# Changes to a nanobody against CcdA

The target is the bacterial cytochrome c biogenesis protein CcdA.

Target sequence: MPAHLVVLITAGSVEEGQRIAHSLVEERLAACANTVSPIESVYRWQGQVQHDQEVLLIVKTAASMLERLAARVKQLHSYEVPEIIALPIVAGADDYLQWIDEQTGPSPEAGVRIAVE

Starting nanobody, numbered sequentially along the chain: EVQLVESGGGLVQPGGSLRLSCAASGFTISFAFMGWFRQAPGQEREFVAAILVAVGYADYSDSAEGRFTISRDNAKNTVYLQMNSLKPEDTGVYFCARIVYDDDFNERYVWGQGTQVTVSS

The two are predicted to dock like this:
Amino acid sequence: MPAHLVVLITAGSVEEGQRIAHSLVEERLAACANTVSPIESVYRWQGQVQHDQEVLLIVKTAASMLERLAARVKQLHSYEVPEIIALPIVAGADDYLQWIDEQTGPSPEAGVRIAVE
Amino acid sequence: EVQLVESGGGLVQPGGSLRLSCAASGFTISFAFMGWFRQAPGQEREFVAAILVAVGYADYSDSAEGRFTISRDNAKNTVYLQMNSLKPEDTGVYFCARIVYDDDFNERYVWGQGTQVTVSS
């Protein structure tokens, strides 16, 4: 079932957004997470229109990771009901889509040493 | 507690139809990978159908393709298997499954208790 997703996640701060992004990529639940900051959010809460400044994560992953990715975001997120929305990637460059597969799930090159700063 | 409860099984004549239901509790199916498997006496469980609920992508075994349809209703937290043109070889216990990946990315299953389907003249 070869499917790839963009997952949109909204965070309340840059620090929270960066923490979530780092964890998802490090744990191989996502191939990439782009952080857009600041964003302005407008929404209705308790009958009134609210305005907040937030952070948007644009996450690329394999569809098979979605449930684990969403569960991990809920663990890391300060919001009781975080925004986690998945969109299918209907087309992309073949080598980029293959890269998403290589960066998610089990490592194909277990034991490869990676320099860490 | 995660639970999957299958229903809708029964006795049906060849060529008949049944609709199986799998009601989930303890989690929401919206992001889940859900499936149906079946087991005839003395055999291992075999794959029948699966659905990636978030996007609605479905996959089928060769024997199910064209005759069975997997679907979901997120509001009822339920997955369905519509079985048409049933044959005696479809007889078995049908299990709903939640397909998950553990910390090592091994595929694992959370099973329901099963519902019996018997296709007999």
């Amino acid at each position: 079932m070869p499917a790839h997703l963009v997952v949109l996640i909204t965070a309340g701060s840059v620090e929270e957004g960066q923490r979530i992004a780092h964890s998802l990529v490090e744990e191989r639940l996502a191939a990439c997470a782009n952080t857009v900051s600041p964003i302005e959010s407008v929404y209705r809460w308790q009958g009134q229109v609210q305005h907040d400044q937030e952070v948007l994560l644009i996450v690329k992953t394999a569809a098979s990771m979605l449930e684990r990715l969403a569960a991990r975001v809920k663990q890391l997120h300060s919001y009781e009901v975080p925004e986690i929305i998945a969109l299918p990637i209907v087309a992309g460059a073949d080598d980029y889509l293959q890269w998403i597969d290589e960066q998610t799930g089990p490592s194909p090159e277990a034991g490869v040493r990676i320099a860490v700063e | 507690e995660v639970q999957l409860v299958e229903s809708g099984g029964g006795l049906v004549q060849p060529g008949g139809s049944l609709r199986l239901s799998c009601a989930a509790s303890g989690f929401t199916i919206s992001f889940a990978f859900m499936g149906w498997f079946r087991q005839a006496p003395g055999q291992e469980r075999e794959f029948v159908a699966a659905i990636l609920v978030a996007v609605g992508y479905a996959d089928y075994s060769d024997s199910a393709e064209g005759r069975f349809t997997i679907s979901r209703d997120n509001a009822k937290n339920t997955v369905y298997l519509q079985m048409n043109s049933l044959k005696p070889e479809d007889t078995g216990v049908y299990f709903c499954a939640r397909i998950v990946y553990d910390d090592d990315f091994n595929e694992r299953y959370v099973w329901g208790q099963g519902t019996q389907v018997t296709v007999s003249s």

All structures and binding outcomes here come from computation, not experiment.

1. We change Y to V at position 57 in the binder's CDR2, where tyrosine rests against target A3. The variant is predicted to bind more tightly and becomes the reference, the best design so far, on which we build. V57 meets target M1 and P2, and binder V55 gains target A86, though some packing is lost elsewhere. A smaller side chain may suit the target's N-terminus.

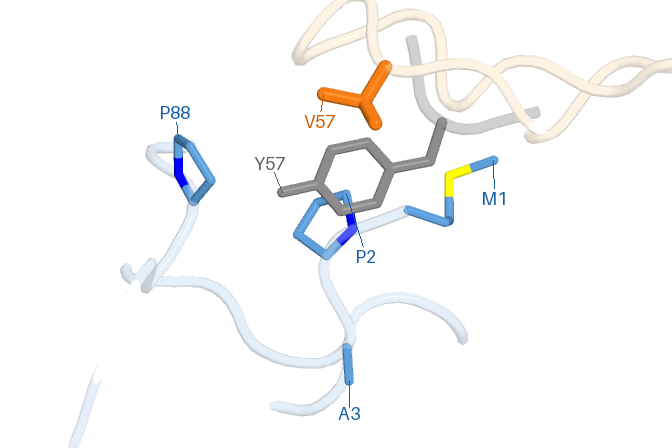
Y (gray) to V (orange) at position 57, with target M1, P2, A3 and P88 in blue. Each close-up shows one of several predicted models, with close polar atoms joined by dashes; the text counts only contacts that most of the models share.

2. This step pairs A to N at position 32 in CDR1, which grazes target E67, with V to R at position 57, which contacts target M1 and P2. The pair ranks lower and is dropped. N32 still only grazes E67, while R57 keeps P2 but loses M1. A long, charged side chain may fit this nonpolar spot poorly, though neither change is isolated.

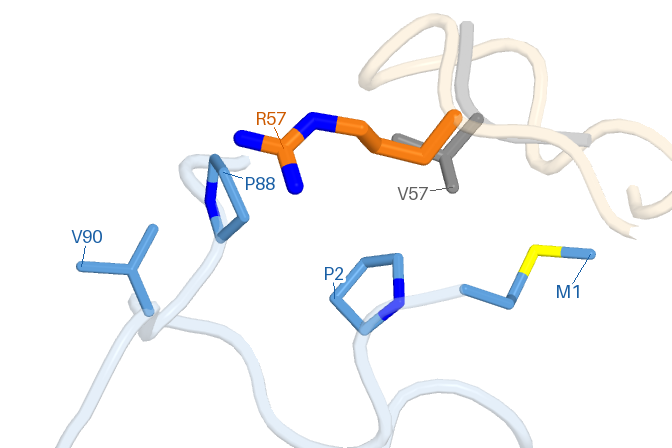
V to R at position 57, with target M1, P2, P88 and V90.

3. We change F to L at position 31 in CDR1 and D to S at position 104 in CDR3. F31 lies against target L66, A70 and I84, while D104 just brushes target P106. Binding is predicted to be greatly impaired, so the reference stays. The complex cannot be modelled reliably, leaving no contacts to explain why.

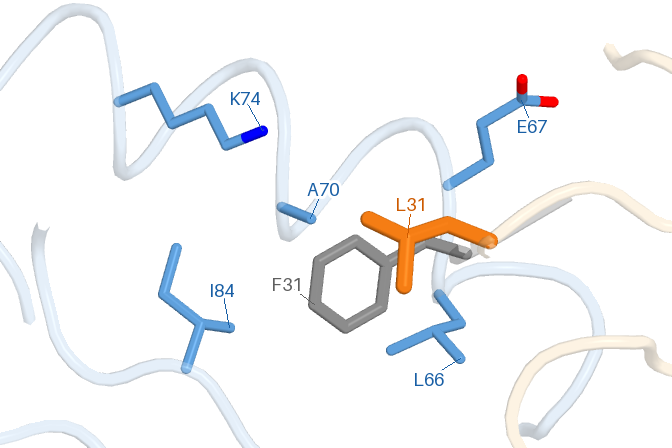
F to L at position 31, with target L66, E67, A70, K74 and I84.

4. Now F to I at position 31 alone replaces the ring on target L66, A70 and I84. This is expected to reduce affinity and is not kept. I31 touches target L66 and E67 but loses A70 and I84, and contacts shift in CDR2 and CDR3. Isoleucine probably lacks the reach to span this hydrophobic patch from helix to strand.

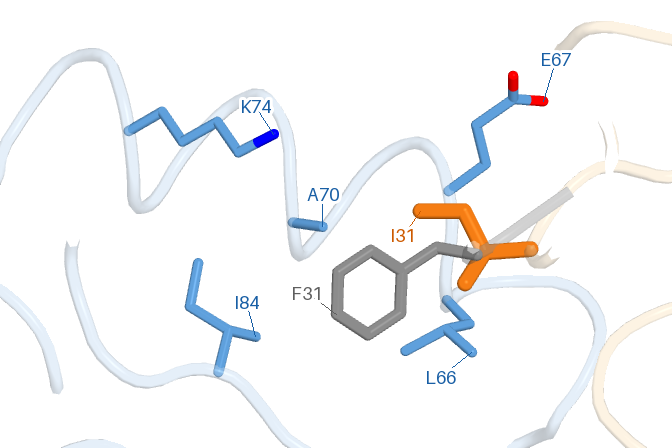
F to I at position 31, with target L66, E67, A70, K74 and I84.

5. Next is A to F at position 58 in CDR2, where alanine hardly reaches target M1. The variant is predicted to bind more weakly, and we set it aside. F58 covers target M1 and P2, but among other shifts, binder F33 loses M1 and binder V55 loses target A86. The added bulk seems to disturb its neighbours' fit.

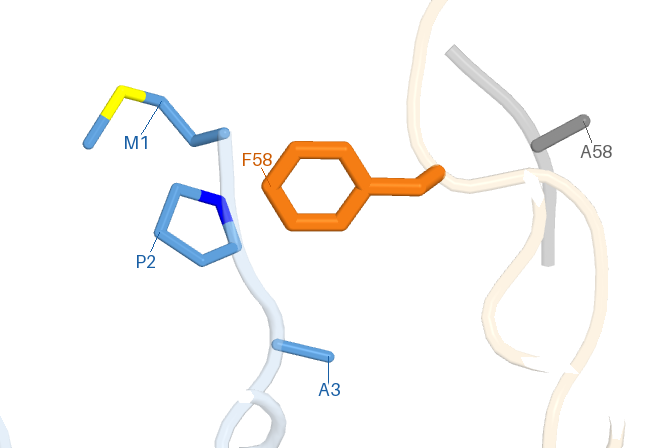
A to F at position 58, with the old binder overlaid on the new pose and target M1, P2 and A3.

6. We combine L to V at position 52 in CDR2 with Y to P at position 101 in CDR3. The old residues contact target L5 and S64, respectively. This design ranks far lower and is discarded. No dependable binding arrangement emerges. Proline may distort the loop, or valine may be too short, but we cannot tell.

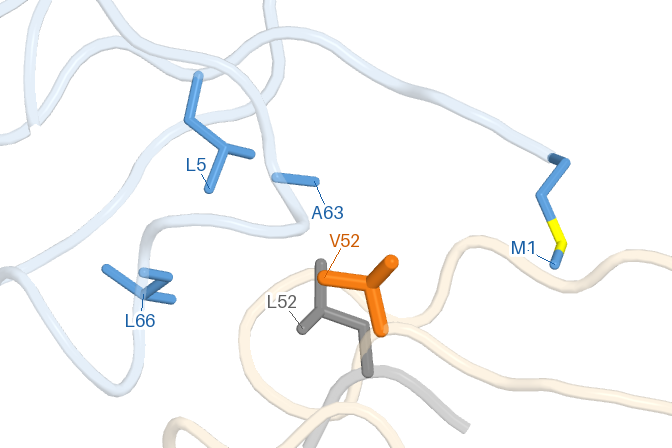
L to V at position 52, with target M1, L5, A63 and L66.

7. This step changes T to S at position 28 in CDR1 and V to F at position 100 in CDR3. T28 has no lasting target contact, and V100 only skims target E67. Together they are predicted to improve binding, and both enter the reference. Each new residue merely skims E67, while binder F33 gains target A63. The effect may be indirect, and neither change can take the credit alone.

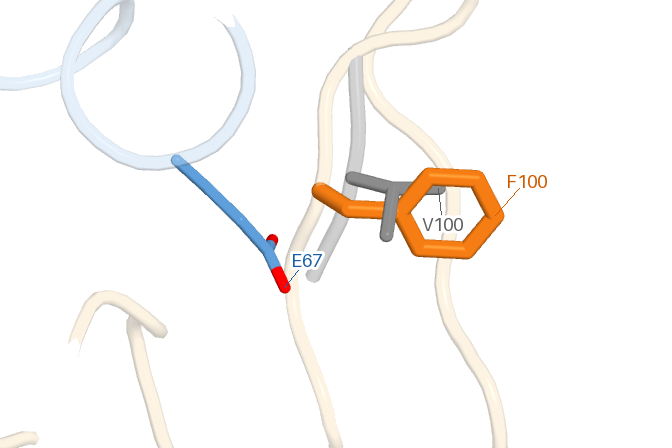
V to F at position 100, with target E67.

8. We change D to A at position 104, which now makes no consistent contact with the target. Predicted binding is about the same, so D104 stays. Alanine makes no consistent contact either, suggesting that this side chain contributes little to the interface.

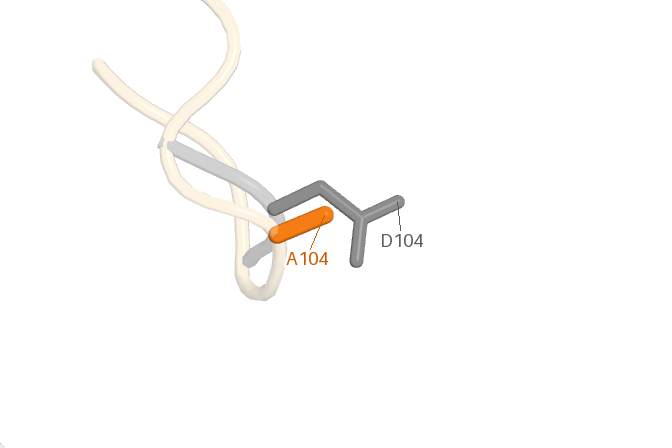
D to A at position 104, with no target residue near enough to draw.

9. Next comes F to N at position 105 in CDR3, where the ring lies against target M65, R68, G105 and P106. The change is expected to enhance affinity and joins the reference. N105 keeps P106 and hydrogen-bonds to target S64 and R68, while binder D59 gains a hydrogen bond to the backbone of target M1. A small amide probably suits these polar helix residues better than a nonpolar ring does.

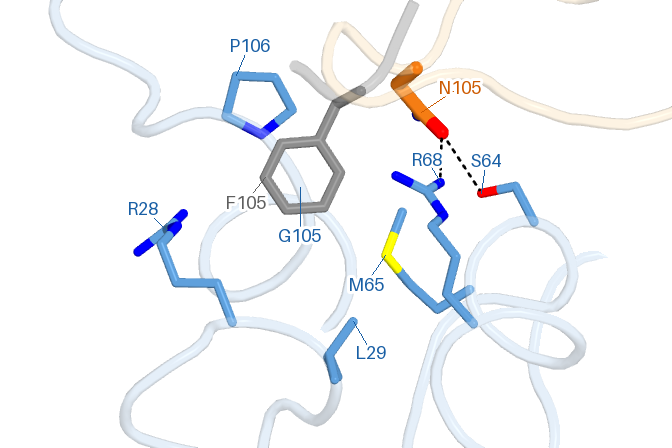
F to N at position 105, with target R28, L29, S64, M65, R68, G105 and P106.

10. We change F to L at position 33 in CDR1 and D to M at position 59 in CDR2. F33 contacts target M1 and A63, while D59 sits against M1 and hydrogen-bonds to its backbone. The pair is predicted to bind far more weakly and is dropped. Both new residues touch M1, but the A63 contact and the hydrogen bond are gone. Either loss could matter.

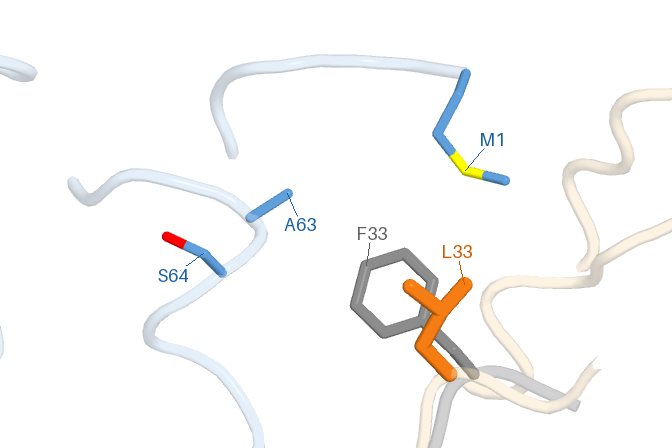
F to L at position 33, with target M1, A63 and S64.

11. Here F to L at position 33 comes with Y to Q at position 101. F33 rests on target M1 and A63, and Y101 on target S64. The result ranks far lower, leaving the reference in place. L33 keeps only M1, and Q101 just brushes target S64, M65 and R68. Lost aromatic packing is a plausible cause, at either position or both.

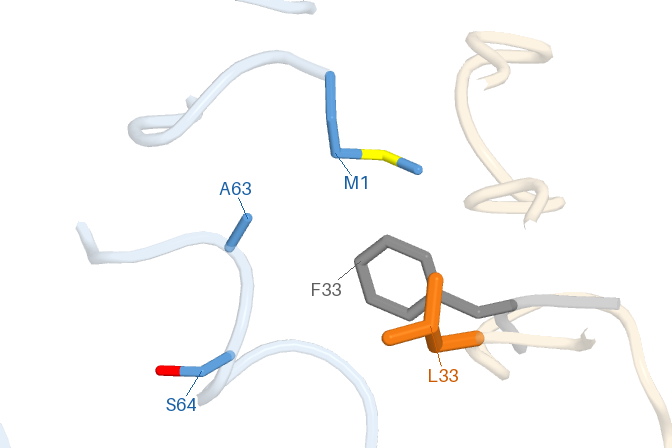
F to L at position 33, beside target M1, A63 and S64.

12. We try D to E at position 103 in CDR3, which lightly touches target R68 and P106. The ranking is essentially unchanged, and we keep D103. E103 makes the same faint contacts, although binder N105 loses its hydrogen bond to R68. The two acids appear interchangeable at this edge of the interface.

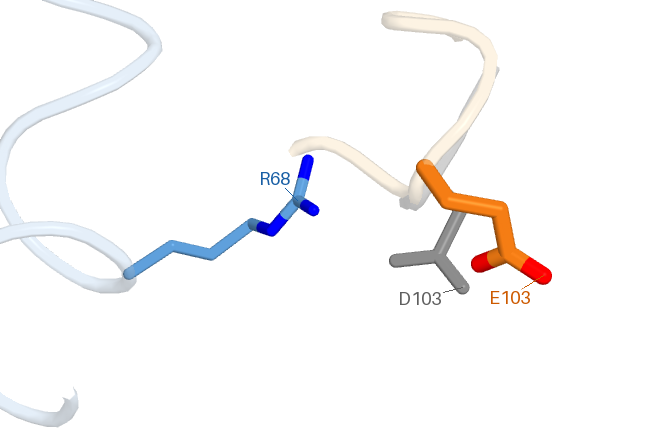
D to E at position 103, with target R68.

13. This step changes F to V at position 31, removing the ring from target L66, A70 and I84. It is predicted to impair binding, so F31 stays. V31 contacts target L66, E67 and A70 on the helix but misses I84 on the strand. Isoleucine also misses I84, which supports the idea that reach matters here.

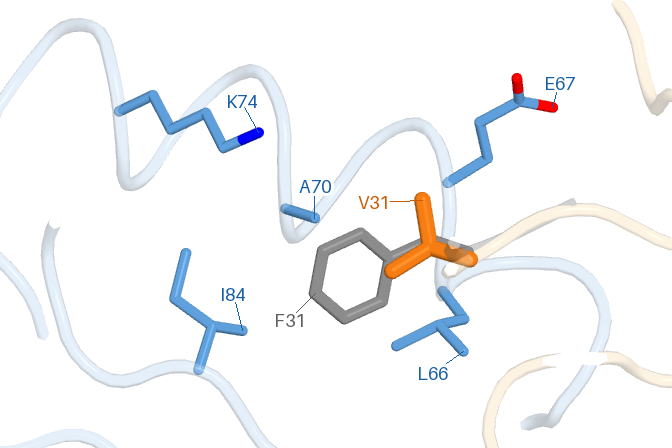
F to V at position 31, with target L66, E67, A70, K74 and I84.

14. With F to V at position 100, we restore the starting residue where the ring grazes target E67. Expected affinity stays about level, and the reference keeps F100. V100 has no persistent contact, and binder N105 loses its hydrogen bond to target R68. The ring seems dispensable in this background, though that does not establish binder S28 as the source of the gain in step 7.

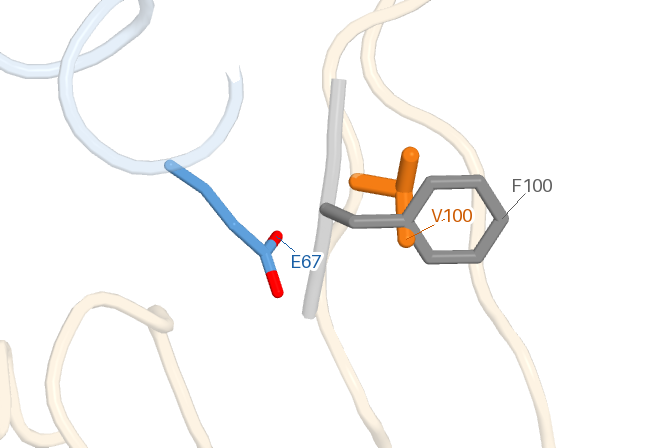
F to V at position 100, with target E67.

15. We make Y to Q at position 101 on its own, replacing the ring against target S64. The variant is predicted to bind much more weakly and is not kept. Q101 still contacts S64, and binder D103 gains a salt bridge to target R68. However, the hydrogen bonds from binder D59 to target M1 and binder N105 to R68 disappear. Tyrosine may brace the surrounding interface, and its loss could be enough to explain step 11.

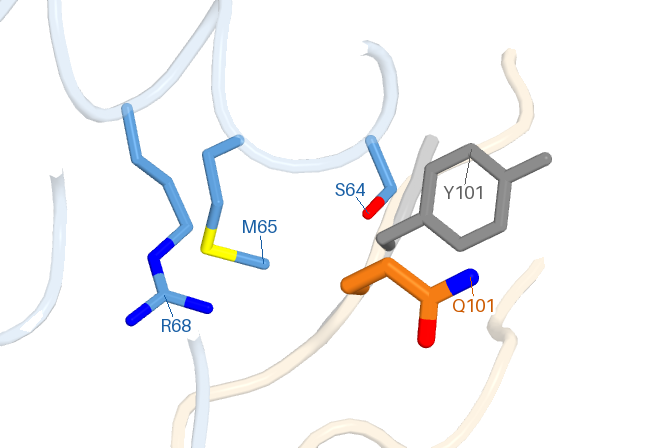
Y to Q at position 101, with target S64, M65 and R68.

16. We pair S to R at position 28, which skims target E67, with Y to V at position 101, which rests on target S64. This is expected to reduce affinity sharply, so the reference stands. Binder R28 still only skims E67, V101 scarcely reaches target S64, M65 and R68, and binder D59 loses its hydrogen bond to target M1. The result fits a need for tyrosine's broad ring, though arginine may contribute.

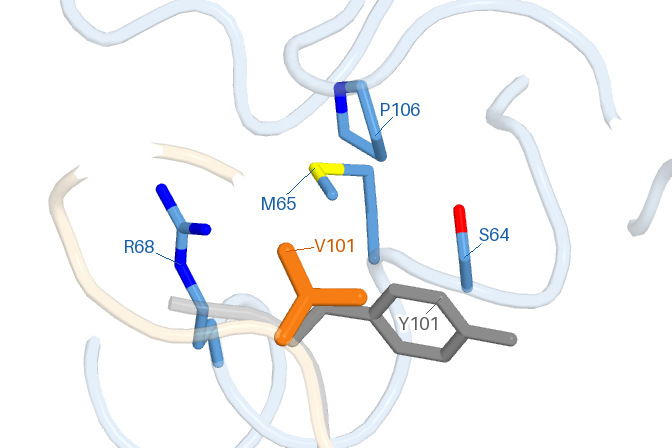
Y to V at position 101, with the old binder overlaid on the new pose and target S64, M65, R68 and P106.

The best design overall is the reference from step 9. It carries T to S at position 28, Y to V at position 57, V to F at position 100 and F to N at position 105. It ranks far higher than the start, and its interface is predicted with confidence.

Final sequence: EVQLVESGGGLVQPGGSLRLSCAASGFSISFAFMGWFRQAPGQEREFVAAILVAVGVADYSDSAEGRFTISRDNAKNTVYLQMNSLKPEDTGVYFCARIFYDDDNNERYVWGQGTQVTVSS

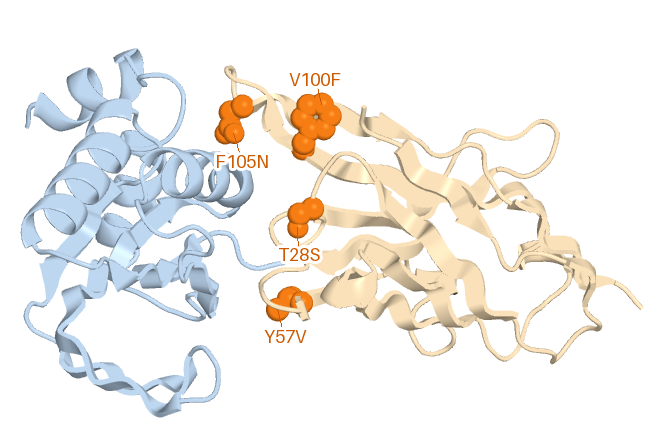
The final complex, with the target pale blue, the binder pale orange and side chains that differ from the start as orange spheres.

Against this target, the predictions favor aromatic rings at binder positions 31 and 101: phenylalanine spanning target L66, A70 and I84, and tyrosine against target S64. They also favor polar partners for that helix. Binder N105 hydrogen-bonds to target S64 and R68, alongside two contacts from unvaried residues: binder R98's salt bridge to target E67 and binder D102's backbone hydrogen bond to R68.

Around the target's N-terminus and strands, the favored design has a compact V57 on target P2, with nonpolar L52 on target L5 and V55 on target A86, L87 and P88. Binder F33 and D59 hold target M1, although they, like L52, are only changed in pairs. Positions 100, 103 and 104 tolerate the changes tried. The predictions argue against smaller aliphatic residues at 31, a bulky ring at 58 and, most strongly, giving up tyrosine at 101.